Substitutions in a minibinder against a DUF1566 domain-containing protein

The target is a DUF1566 domain-containing protein from Gammaproteobacteria.

Target sequence: MNTILKLTTGLVSLCFLGNAIANGSCTNENTAIPYSTPSSDFTLHDNGTVTHNTTGLMWMRCSIGQTWEDESCTGDASGFTWQQALAQNGTAYAGYSDWRVPNKNELASILEQRCYNPIINEAIFPDTPANHFWSSSPYADYSNYALGVNVGIGFVFYYYKGNDFHVRLVRARQ

Starting binder sequence: EIIKVTLEHNGKTINLEAKNVKELAKKFKERLREFGLPEEMIRSVDDFVARGHGLKQMLLVMEEAVSFL

All structures here are computed, so read every effect on binding as a prediction, not a measurement.

1. The first variant puts histidine in place of Gln57 and tyrosine in place of Phe68, both in the binder's third helix. In the starting design, our initial template, Gln57 rests on target Tyr116, and Phe68 on target Phe157 and Tyr159. The pair is predicted to be damaging and is dropped. The variant cannot be placed reliably on the target, so contacts cannot explain the loss, and either substitution could be responsible.

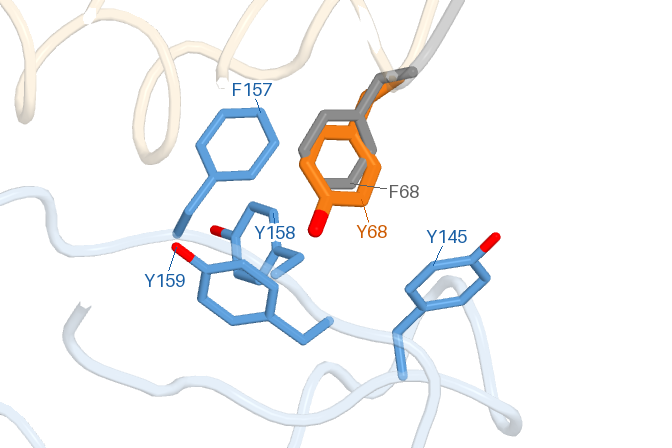
Tyrosine (orange) in place of binder Phe68 (gray), with target Tyr145, Phe157, Tyr158 and Tyr159 in blue. Only one of the repeated predictions is pictured each time, with dashes for its possible hydrogen bonds; a bond that most other predictions lack is treated as absent in the text.

2. Next comes glutamine in place of Ser44, a second-helix residue that lies against target Phe155 and hydrogen-bonds to the backbone of target Val156. This variant ranks higher and becomes the template. Gln44 keeps both interactions, while the binder shifts and its Arg51 leaves target Ile119. The longer side chain may let the helix settle more favorably while still reaching the target's strand.

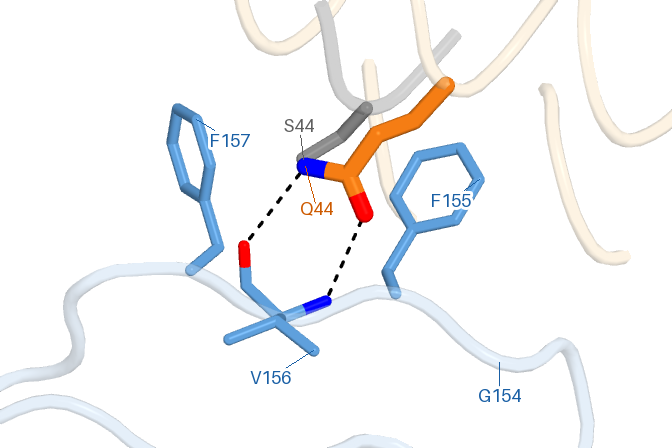
Glutamine in place of binder Ser44, beside target Gly154, Phe155, Val156 and Phe157.

3. Tyrosine in place of Phe35 adds a hydroxyl to a first-helix residue with no lasting target contact. The substitution is predicted to be tolerated, with no gain, and the template keeps phenylalanine. Tyr35 does not engage the target either, which probably explains the indifference.

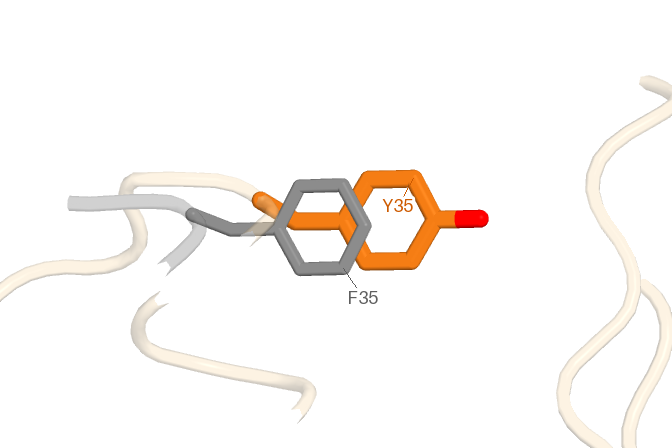
Tyrosine in place of binder Phe35, with no target residue near enough to show.

4. This variant has methionine in place of Gln57 and histidine in place of Glu64, both in the third helix. Gln57 touches target Tyr116, while Glu64 hydrogen-bonds to target His132, Asn150 and Tyr159 and leans on Ile153. The result is a predicted loss, and neither is kept. Met57 meets target Tyr116 and Ile153. His64 nestles among the glutamate's former partners and Phe155, still bonding to Asn150 and Tyr159 but no longer to His132. A carboxylate may suit this cluster of hydrogen-bond donors better, though the two substitutions cannot be judged separately.

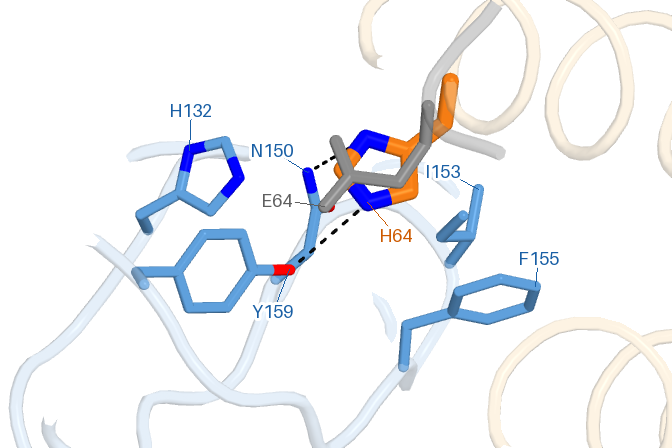
Histidine in place of binder Glu64, among target His132, Asn150, Ile153, Phe155 and Tyr159.

5. Now consider isoleucine in place of Arg51, in the second helix. The arginine lies along target Ile33 and Gln113, hydrogen-bonds to the backbone of target Ile153, and bonds through its own backbone to target Asn30. The variant ranks lower, so arginine stays. Ile51 preserves the packing but neither hydrogen bond, although binder His53 gains one to target Gln113. A short, nonpolar side chain cannot replace arginine's long-reaching donor group, a likely reason for the loss.

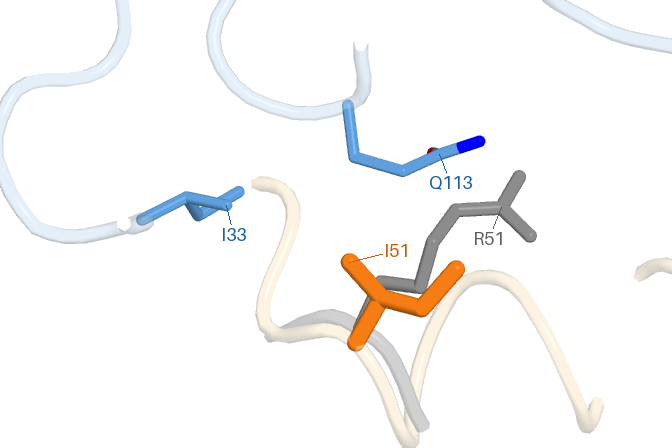
Isoleucine in place of binder Arg51, near target Ile33 and Gln113, with the earlier binder overlaid on the new pose.

6. Tyrosine in place of Arg51 brings an aromatic ring to the same site, where arginine touches target Asn30, Ile33, Gln113 and Ile153. It is predicted to be damaging, and the template is unchanged. Tyr51 retains only the packing against Gln113. New contacts elsewhere, from binder Pro38, Met41 and His53 to target Tyr158, Phe155 and Gln113 respectively, do not compensate. Both replacements lose this position's hydrogen bonds, suggesting that bulk alone is insufficient here.

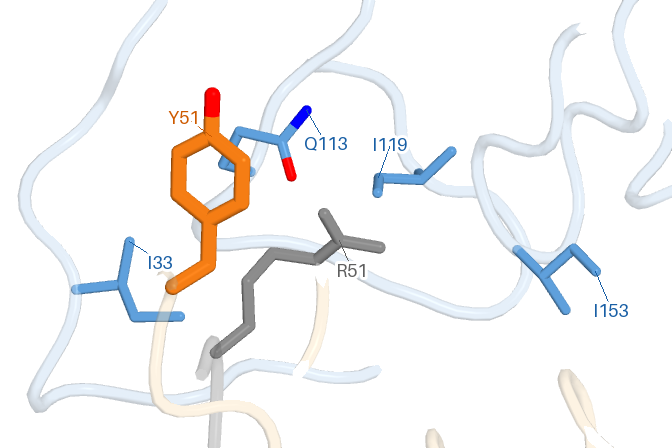
Tyrosine in place of binder Arg51, with target Ile33, Gln113, Ile119 and Ile153.

7. Lysine in place of Pro38 is paired with leucine in place of Gln57. The proline sits in a binder loop against target Phe157, and the glutamine against target Tyr116. Together they give a predicted loss and are discarded. The binder shifts, Lys38 contacts target Tyr142 instead of Phe157, and Leu57 touches target Tyr116 and Ile153. Removing a rigid proline may loosen the loop, but the leucine could also contribute.

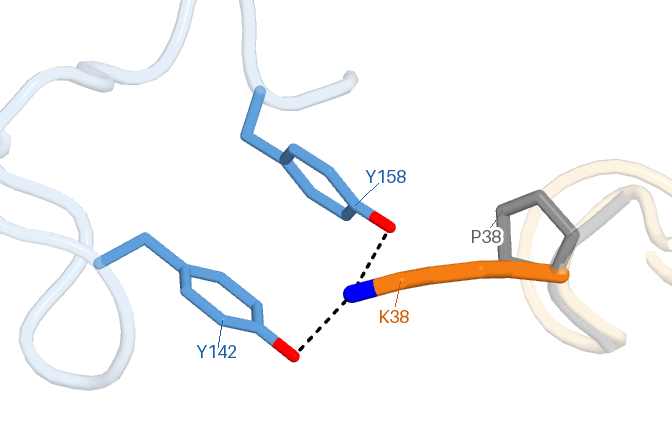
Lysine in place of binder Pro38, near target Tyr142 and Tyr158, with the earlier binder overlaid on the new pose.

8. Arginine in place of Glu40 reverses a charge in the second helix, where the glutamate only grazes target Val156. The variant ranks about level with the template and is not adopted. Arg40 hydrogen-bonds to target Tyr139 and lies against that ring and Phe157. These added contacts bring no predicted benefit, perhaps because ordering and desolvating a flexible, charged side chain costs as much as they return.

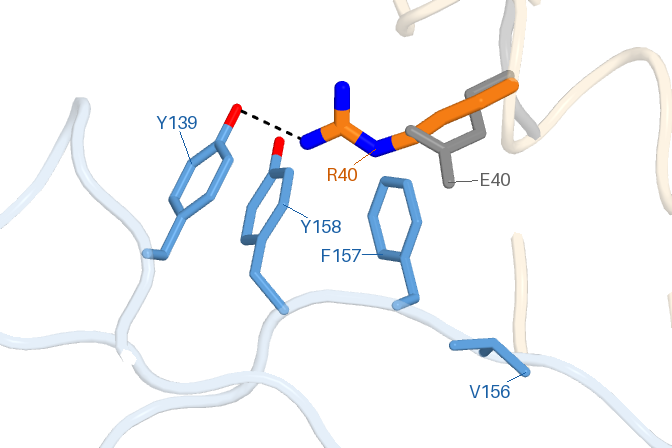
Arginine in place of binder Glu40, beside target Tyr139, Val156, Phe157 and Tyr158.

9. Three binder substitutions arrive together: lysine in place of His9 in the first strand, methionine in place of Leu37 in a loop, and serine in place of Ala50 in the second helix. None of the original residues touches the target consistently. The set is predicted to be tolerated but offers no advantage, so the template stands. The new side chains also stay off the target, which fits the neutral result.

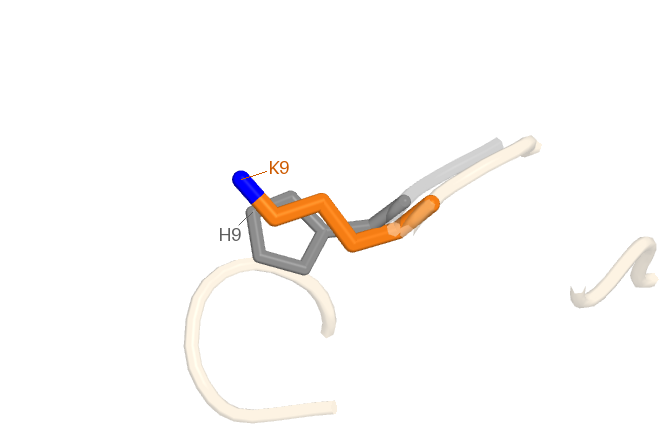
Lysine in place of binder His9, with no target residue within drawing range.

10. Serine in place of Ala50 now accompanies tyrosine in place of Gln57. Ala50 has no stable target partner, and Gln57 rests on target Tyr116. The outcome is a large predicted gain, and both enter the template. Ser50 remains off the interface, whereas Tyr57 packs against target Tyr116 and Ile153 and hydrogen-bonds to the Ile153 backbone. Binder Met41 and Phe48 gain contact with target Phe155, and binder His53 with target Arg114; binder Arg51 and Val61 lose target Gln113 and Phe155, respectively. Methionine and leucine at position 57 also reached Ile153, in lower-ranking pairs, so the ring and its hydrogen bond are a plausible source of the gain. No variant isolates the tyrosine, however, and the credit belongs to the pair.

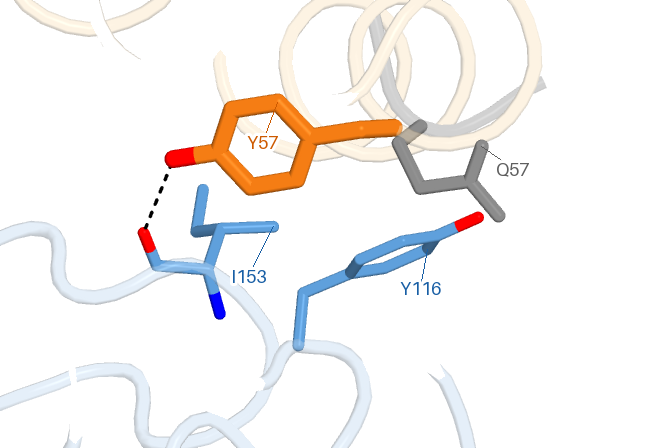
Tyrosine in place of binder Gln57, with target Tyr116 and Ile153.

11. This variant combines methionine in place of Gln44 with serine in place of His53. Gln44 touches target Phe155 and bonds to the Val156 backbone. His53, in the loop after the second helix, fits against target Asn30, Arg114, Cys115 and Tyr116 and bonds to the Gln113 backbone. The variant ranks far lower and is rejected. Modeling yields no dependable bound arrangement, so the new contacts are unknown. Methionine lacks glutamine's hydrogen-bond donor and serine fills much less space than histidine, so two anchors may be weakened at once, in unknown proportions.

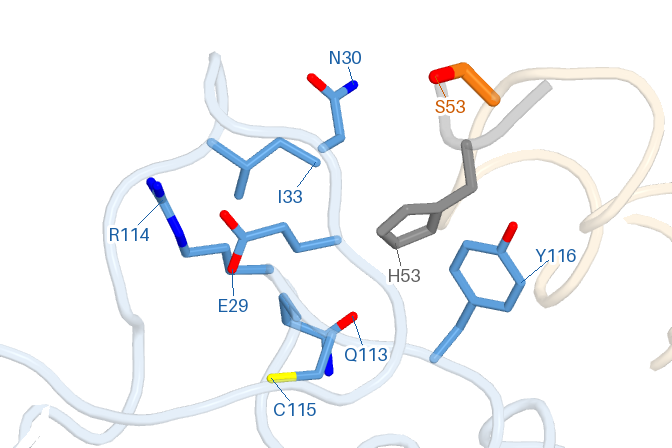
Serine in place of binder His53, with the variant overlaid on the earlier pose near target Asn30, Gln113, Arg114, Cys115 and Tyr116.

12. Methionine in place of Leu37 now appears alone, at a loop position that makes no persistent target contact. The ranking is essentially unchanged, and leucine stays. Met37 finds no target partner either, and binder His53 loses its contact with target Cys115, which suggests that this particular contact matters little.

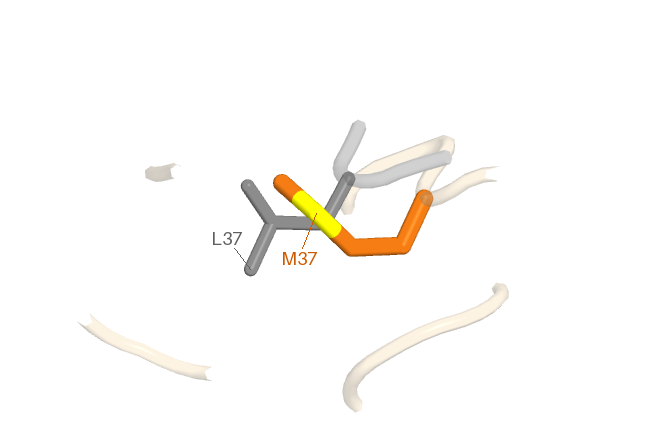
Methionine in place of binder Leu37, with no target residue close enough to appear.

13. Alanine in place of Gly52 adds a methyl group to a binder loop residue whose backbone hydrogen-bonds to target Asn30. The substitution is predicted to be damaging, so glycine remains. The Asn30 bond survives and binder Lys56 gains contact with target Tyr116, but binder Arg51 loses its bond to the target's Ile153 backbone. Binder Pro38 and His53 also part from target Phe157 and Cys115, respectively. Glycine allows backbone angles that alanine disfavors, so strain in this loop may spread across the interface.

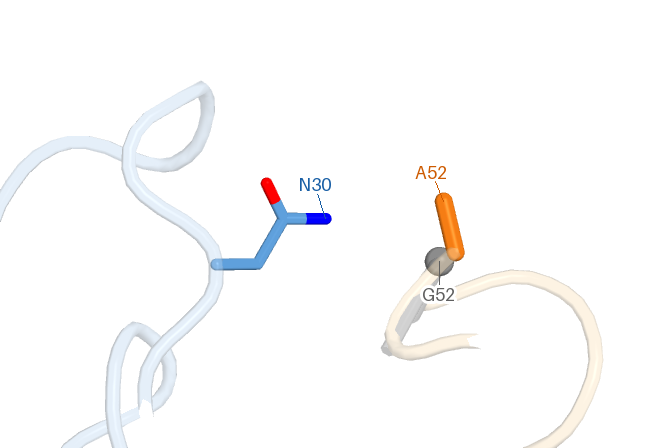
Alanine in place of binder Gly52, next to target Asn30.

14. Each binder helix now receives a substitution: leucine in place of Val21 in the first, glutamate in place of Asp46 in the second, and phenylalanine in place of Met58 in the third. None of the old residues holds a target contact. The combination is predicted to be advantageous and becomes the template. The new residues also stay clear of the target, so contacts do not explain the gain. Better internal packing or helix stability is possible, but no single substitution can be credited.

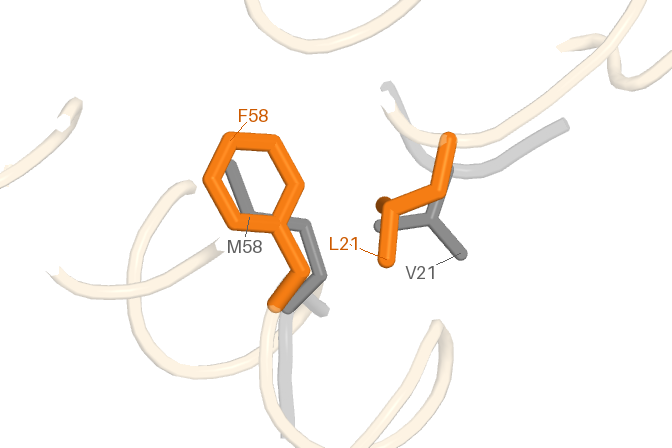
Leucine in place of binder Val21 and phenylalanine in place of binder Met58, with no target residue near enough to draw.

15. Lysine in place of Ile2 puts a charge near the binder's amino terminus, at a loop position without a regular target partner. It is predicted to be tolerated, with no improvement, and is not carried forward. Lys2 likewise forms no lasting contact, probably leaving the interface undisturbed.

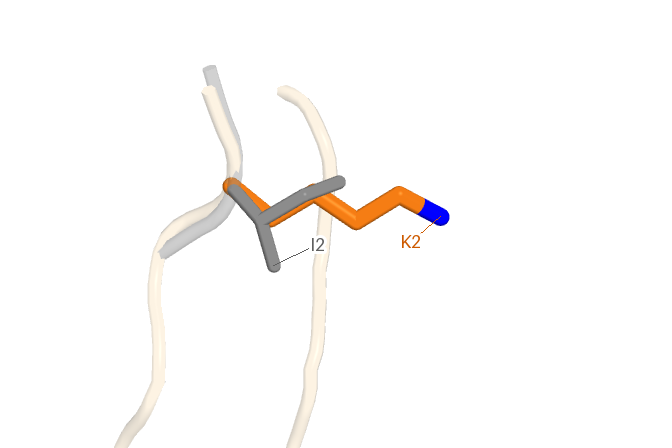
Lysine in place of binder Ile2, with the earlier binder overlaid on the new pose and no target residue in range.

The best design is variant 14, which carries Leu21, Gln44, Glu46, Ser50, Tyr57 and Phe58. It ranks far higher than the start, and its interface is predicted with confidence.

Final binder sequence: EIIKVTLEHNGKTINLEAKNLKELAKKFKERLREFGLPEEMIRQVEDFVSRGHGLKYFLLVMEEAVSFL

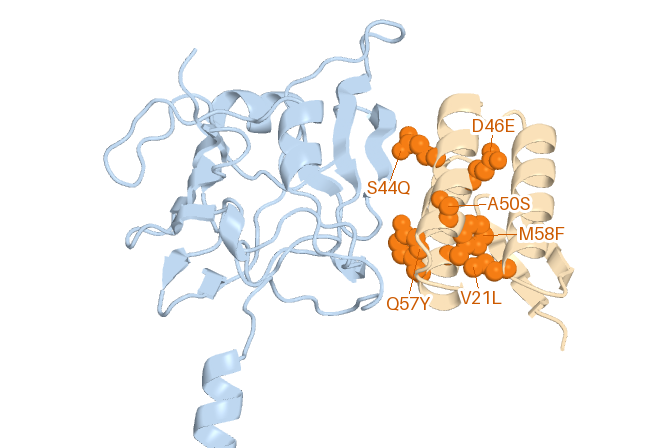
The final complex, with the target pale blue, the binder pale orange, and side chains that differ from the start as orange spheres.

The predictions favor a binder that covers the target's Tyr116, Ile153, Phe155, Phe157 and Tyr159 with nonpolar and aromatic side chains, supplied here by Pro38, Met41, Phe48, Tyr57, Leu60, Val61 and Phe68. They also favor residues that combine packing with a hydrogen bond to the target's backbone: glutamine at binder position 44, histidine at 53 and tyrosine at 57, although only the glutamine's benefit was isolated. Glutamate at 64 appears to suit the polar groups of target His132, Asn150 and Tyr159. Glycine is preferred to alanine at 52, and arginine to isoleucine or tyrosine at 51, even though Arg51 is not among the final model's steady contacts.

The predictions argue most strongly against giving up Gln44 and His53 together, and they suggest caution at Pro38, Glu64 and Phe68, each replaced only in a lower-ranking pair. Positions away from the target are mostly tolerant and can bring a predicted gain, while extra contacts alone, as with arginine at 40, need not.